A phenylalanine, set in a strand beside an isoleucine, marks the site studied here on a WYL domain-containing protein from Microvirga. Around this hydrophobic pair lie glycine-containing loops and charged side chains of both signs. The binder is a 64-residue helical miniprotein.

Target sequence: MTDGEAFFHGSQIYDPVAVLRRDDEILYVARVGMKASRQFMILTPSGEPAWPHEPLGSLSDVAWALRAHTWHLVTPEPMGGSAQQAKTLARLLTERT

Starting binder sequence: QSLAENAIDIAEVLIRKAKKAPKGREEMIRVSKEAIKKAKKDPKLAQEIIEELKKAYKEFRKLQ

Computed backbone of the complex, before any changes:
């Protein structure tokens, strides 16, 4: 079992579903709260929001944010119990807009 | 979303992570289920419940 560390941020929990690694930089894509919330954050290794500082409402929004910050050439690696969200994000990052 | 709902969200995430872990599963699950019951019964205690969950998760992580 490979499972990322959950991060507490104030009174909320972020549960990573994917990690992006490039050179010496790491970002996590985390679900906010329970699965039903359907919100995501992009986190630094310390568990702080990278950008934006508000939850994103979809993996499409995550992909958009990653592209805006030139992370779209990195292949997300799955974390947690399901690879589906990481695969979906990878597909969204490779799509032409 | 209320603090009590946050406490419940945290506890449910921790149950899911604990079920996948090789050590400390039963205790983490027990504490998390009690947190859900407490948050539903006494929402005013939500901040204290959240701090208890953070502490229990910290101990859980040490076992891994």
């Amino acid at each position: 079992m490979t499972d990322g560390e959950a991060f507490f941020h104030g009174s909320q929990i972020y549960d990573p579903v994917a990690v992006l690694r490039r050179d010496d930089e790491i970002l996590y894509v985390a679900r906010v709260g329970m699965k039903a919330s359907r919100q995501f954050m992009i986190l630094t290794p310390s568990g702080e929001p990278a950008w934006p500082h508000e939850p994103l409402g979809s993996l499409s929004d995550v992909a958009w944010a990653l592209r805006a910050h030139t992370w779209h050439l990195v292949t997300p690696e799955p974390m947690g119990g399901s690879a589906q969200q990481a695969k979906t994000l990878a597909r969204l990052l490779t799509e032409r807009t | 979303q209320s603090l009590a709902e946050n406490a419940i969200d945290i506890a449910e995430v921790l149950i899911r992570k604990a079920k996948k872990a090789p050590k400390g599963r039963e205790e983490m699950i027990r504490v998390s289920k009690e947190a859900i019951k407490k948050a539903k019964k006494d929402p005013k205690l939500a901040q204290e419940i959240i701090e208890e969950l953070k502490k229990a998760y910290k101990e859980f992580r040490k076992l891994q």

All structures and outcomes here are computed, and no effect on binding has been tested at the bench.

The binder meets the target's F8, I13 and their surroundings with helices 1 and 3. Each mutant carries one change, made to the best design so far and compared with it.

## Mutant 1: position 26

Q: What comes of changing E to D at position 26, in the binder's helix 2?

A: Predicted binding is unchanged. The side chain becomes a carbon shorter and keeps its negative charge, and neither version makes a lasting contact with the target. The starting design stays.

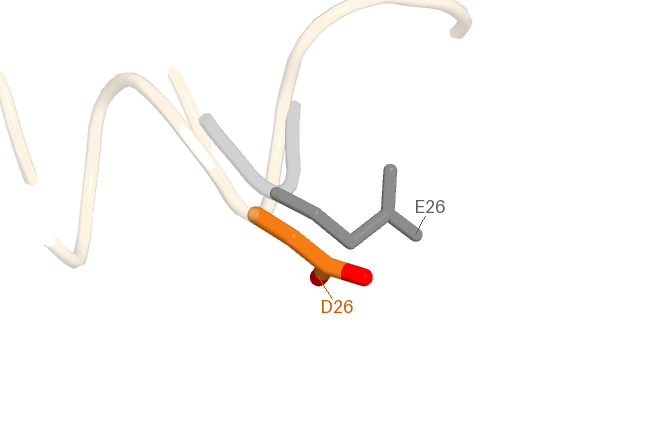
E to D at position 26, with the old side chain in gray and the new in orange; target residues, blue in these close-ups, are too distant to appear. Each close-up shows one of several predicted models, with close polar atoms joined by dashes; the text follows the consensus of the predictions, so the two can differ.

## Mutant 2: position 16

Q: How does the binder respond to R to A at position 16, in helix 1?

A: It performs about the same in silico. R16 forms a salt bridge with the target's D15 but also sits near the target's positively charged R31. Alanine gives up both the attraction and the repulsion, which may roughly cancel. The binder's K20 also loses touch with target G81. The change is not kept.

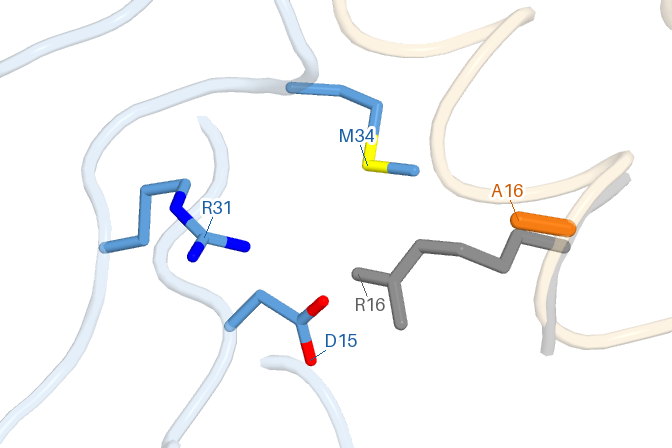
R to A at position 16, with target D15, R31 and M34.

## Mutant 3: position 57

Q: What does Y to M at position 57, in helix 3, do?

A: It is predicted to weaken binding sharply. Y57 rests against the target's A6 and F8 and hydrogen-bonds to the backbone of A6. With methionine, the binder can no longer be placed reliably. Methionine is hydrophobic but has neither a flat ring nor a hydroxyl, so a greasy side chain alone seems insufficient. Y57 stays.

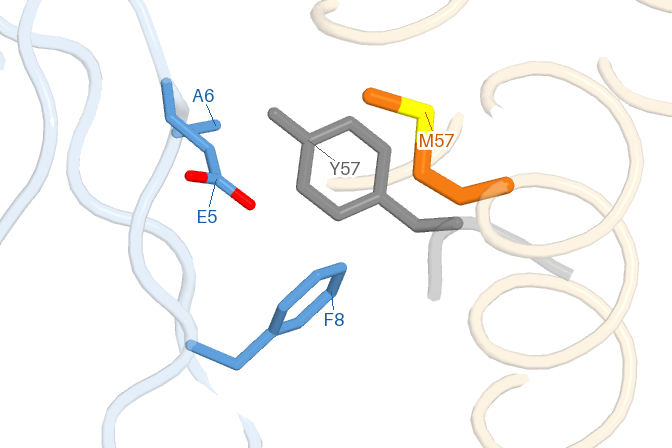
Y to M at position 57, with target E5, A6 and F8.

## Mutant 4: position 54

Q: How does K to W at position 54, also in helix 3, fare?

A: Predicted binding is greatly reduced. K54 lies against the target's F8 and donates a hydrogen bond to the backbone of G10, while the mutant has no dependable bound arrangement. Tryptophan might seem a natural partner for F8, but its rigid rings probably cannot copy lysine's combination of a slender chain and a far-reaching amino group. K54 stays.

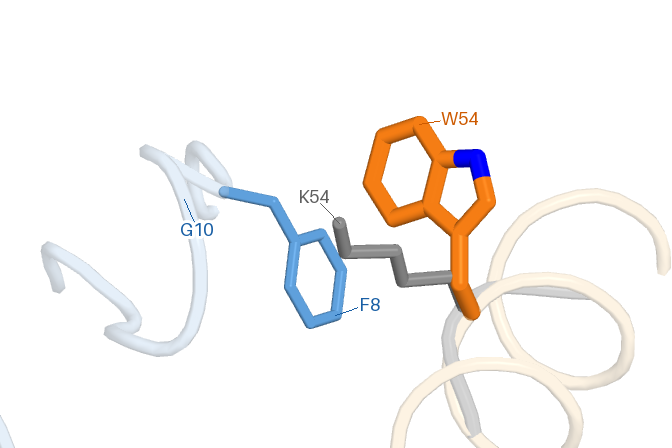
K to W at position 54, with the mutant laid onto the earlier design's pose beside target F8 and G10.

## Mutant 5: position 57

Q: And what about Y to N at position 57?

A: The result is a large predicted loss, with the binder's placement uncertain. Asparagine can form hydrogen bonds, but it is probably too short to reach the backbone of target A6 as tyrosine does, and it offers F8 little surface. Together with the methionine mutant, this suggests that the position needs ring, reach and polar tip in one residue. Tyrosine is retained.

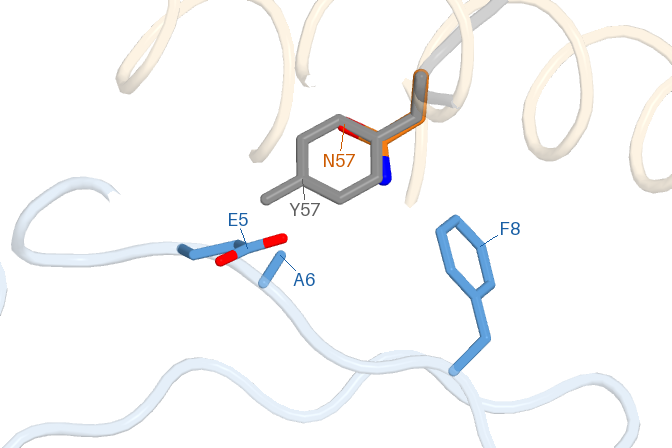
Y to N at position 57, with target E5, A6 and F8.

## Mutant 6: position 13

Q: What follows from V to S at position 13, in the binder's helix 1?

A: This mutant underperforms badly in silico. The binder's V13 nestles against the target's I13 and D15, and with serine no convincing complex emerges. The smaller, polar side chain probably leaves the target's isoleucine poorly covered. The change is dropped.

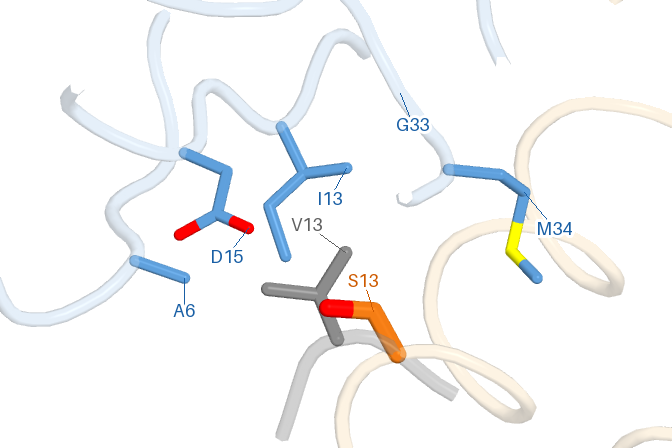
V to S at position 13, with target A6, I13, D15, G33 and M34.

## Mutant 7: position 11

Q: What is the effect of A to G at position 11, in helix 1?

A: Predicted binding is improved. Neither residue holds a contact with the target, and the only difference noted elsewhere is that the binder's K20 leaves target G81, so the contacts do not explain the gain. Glycine usually destabilizes helices, though removing a methyl group could let this one settle differently. The G11 mutant becomes the best design so far.

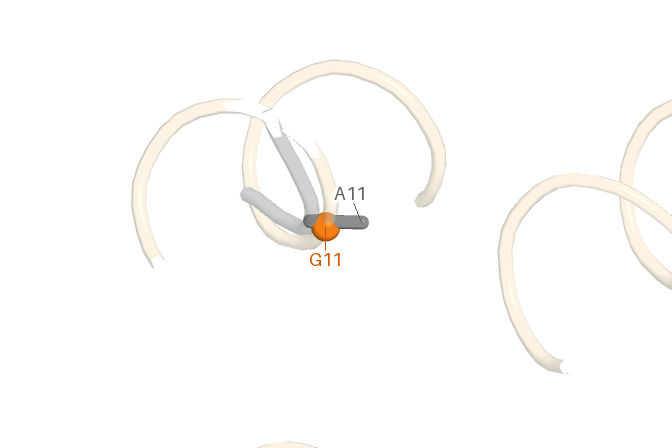
A to G at position 11, with no target residue near enough to draw.

## Mutant 8: position 10

Q: How does I to L at position 10, in helix 1, turn out?

A: Predicted binding is heavily reduced. I10 sits against the target's F8 and I13, whereas the leucine mutant finds no trustworthy position on the target. The two residues are isomers, but isoleucine branches at the beta carbon, next to the backbone, and leucine one carbon farther out. Shape therefore seems to matter more here than hydrophobicity alone. Leucine is not adopted.

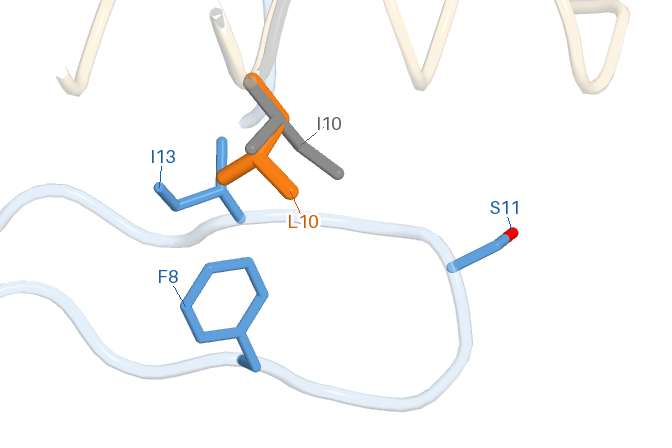
I to L at position 10, with the mutant laid onto the earlier design's pose beside target F8, S11 and I13.

## Mutant 9: position 40

Q: What happens with K to E at position 40, in helix 2?

A: The charge reversal is predicted to strengthen binding. Neither side chain engages the target in a sustained way, so any explanation is tentative. Glutamate might ease repulsion among the lysines of helix 2, or alter longer-range electrostatics. E40 joins G11 in the best design so far.

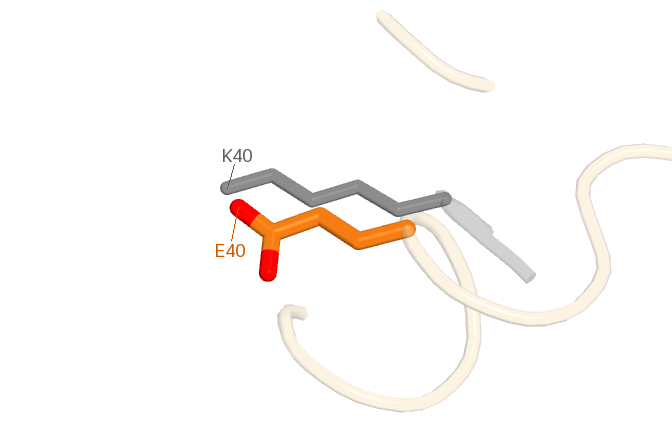
K to E at position 40, with no target residue in range.

## Mutant 10: position 38

Q: Does K to R at position 38, in the same binder helix, make a difference?

A: Predicted binding is essentially unchanged. The positive charge is preserved, and arginine finds no stable partner on the target, just as lysine finds none. The binder keeps K38.

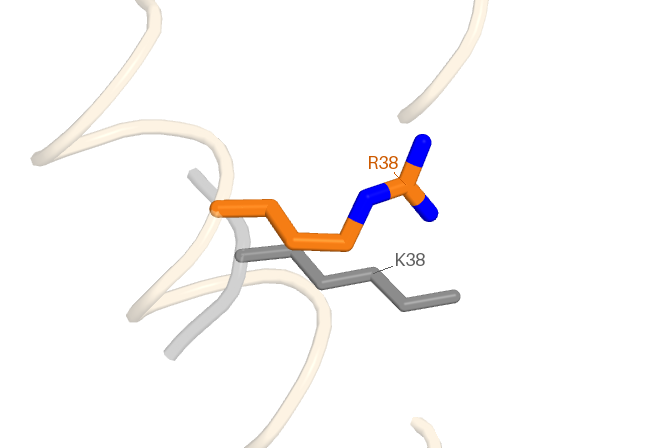
K to R at position 38, with no target residue close by.

## Mutant 11: position 10

Q: What does I to T at position 10 bring?

A: It brings a predicted gain. Threonine keeps isoleucine's contacts with the target's F8 and I13. It too branches at the beta carbon, which may be why it fits where leucine does not.

The surrounding contacts also shift. The binder's Q1 now touches and hydrogen-bonds to target R38, and the binder's D9 forms a salt bridge with that arginine while leaving target M34. The binder's N6 loses its backbone hydrogen bond and close fit with target S11, but keeps another hydrogen bond to it. The smaller threonine may let helix 1 reseat toward R38. T10 is carried forward with G11 and E40.

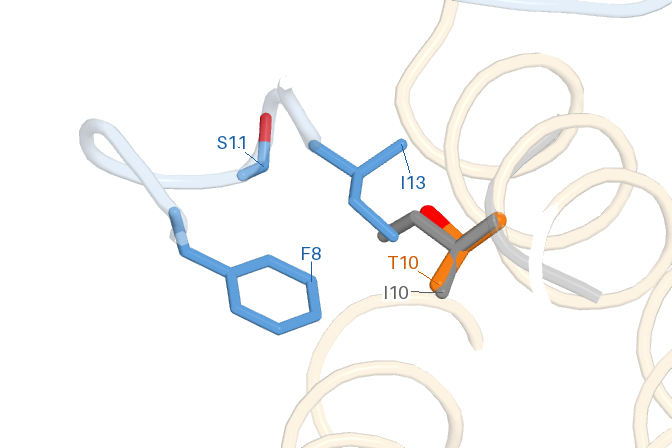
I to T at position 10, with the old binder laid onto the new pose beside target F8, S11 and I13.

## Mutant 12: position 54

Q: What is the result of K to G at position 54?

A: Binding is predicted to weaken severely, and the modelled complex becomes unreliable. Glycine has no side chain to lay against target F8 or extend to the backbone of G10, and it may loosen helix 3. Since tryptophan also fares poorly, lysine's particular length and hydrogen-bonding tip probably matter more than bulk. K54 remains.

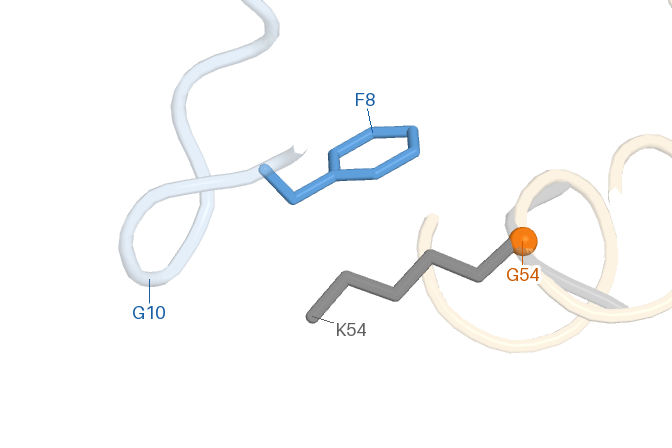
K to G at position 54, with the mutant laid onto the earlier design's pose beside target F8 and G10.

## Mutant 13: position 26

Q: How does E to D at position 26 behave now that G11, E40 and T10 are in place?

A: Once again, predicted binding is unchanged. Position 26 still has no regular contact with the target. The binder's K20 picks up a contact with target S82, without apparent benefit. E26 stays.

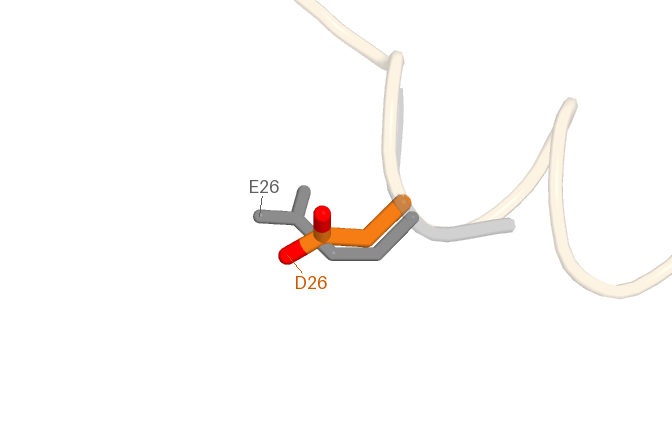
E to D at position 26, with no target residue near enough to show.

## Mutant 14: position 33

Q: What about K to E at position 33, in the binder's helix 2?

A: It comes out about level in silico. Neither residue has a persistent contact with the target. The same swap gives a predicted gain at position 40, so adding negative charge to this helix does not look like a general recipe. The change is set aside.

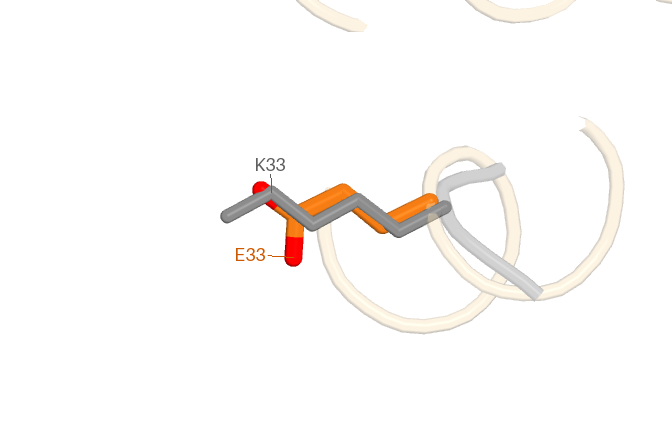
K to E at position 33, with no target residue within drawing distance.

## Mutant 15: position 10

Q: Where does T to D at position 10 lead?

A: It leads to a large predicted loss. T10 lies against the target's F8 and I13, and with aspartate no well-defined binding mode is found. Aspartate lacks the beta branch and would press a charge against hydrophobic side chains, at a likely cost in lost hydration. T10 is retained.

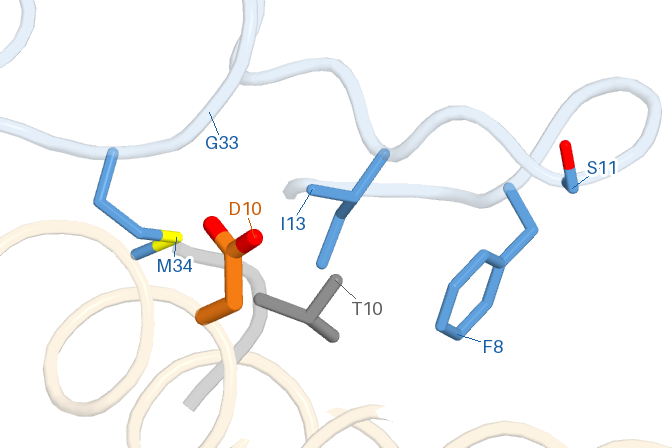
T to D at position 10, with target F8, S11, I13, G33 and M34.

## Mutant 16: position 48

Q: How does E to Q at position 48, in helix 3, compare?

A: Predicted binding stays about the same. Glutamine removes the charge while keeping a similar shape, and neither residue settles against the target, which plausibly explains the indifference. E48 stays.

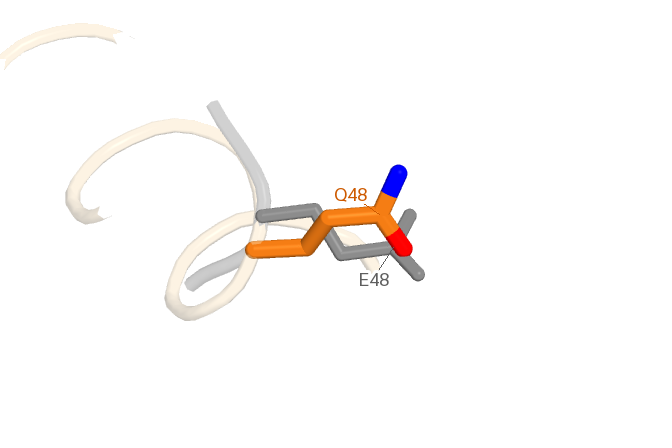
E to Q at position 48, with no target residue nearby.

## The resulting design

The best design overall carries A to G at position 11, K to E at position 40 and I to T at position 10. It far outperforms the starting design in silico, and its interface is modelled with confidence.

Final binder sequence: QSLAENAIDTGEVLIRKAKKAPKGREEMIRVSKEAIKKAEKDPKLAQEIIEELKKAYKEFRKLQ

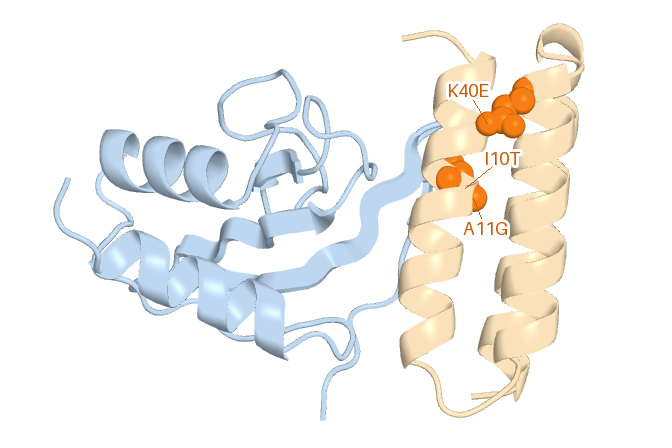
The whole final complex, with the target in pale blue, the binder in pale orange and the side chains that differ from the start as orange spheres.

## What this target wants

The predictions favor a close fit over the target's F8 and I13. Binder position 10 does best with a beta-branched, uncharged side chain, threonine ahead of isoleucine, and position 13 prefers hydrophobic valine to serine. On helix 3, they favor side chains that combine nonpolar contact with a hydrogen bond to the target's backbone: K54 reaching across F8 to G10, and Y57 meeting A6.

Charged pairs surround this core in the final model. The binder's D9 pairs with target K35 and R38, its K17 with target D15, and its R61 with target E5, though no mutant tests these binder residues directly. The binder's R16, close to the like-charged target R31, appears dispensable in the starting design. Away from the interface, G11 and E40 are favored for reasons the contacts leave open, while the changes tried at 26, 33, 38 and 48 make little difference.

The predictions argue against leucine or aspartate at position 10, serine at 13, tryptophan or glycine at 54, and methionine or asparagine at 57. At these positions, they favor preserving shape and reach, since even a swap between isomers can bring a large predicted loss.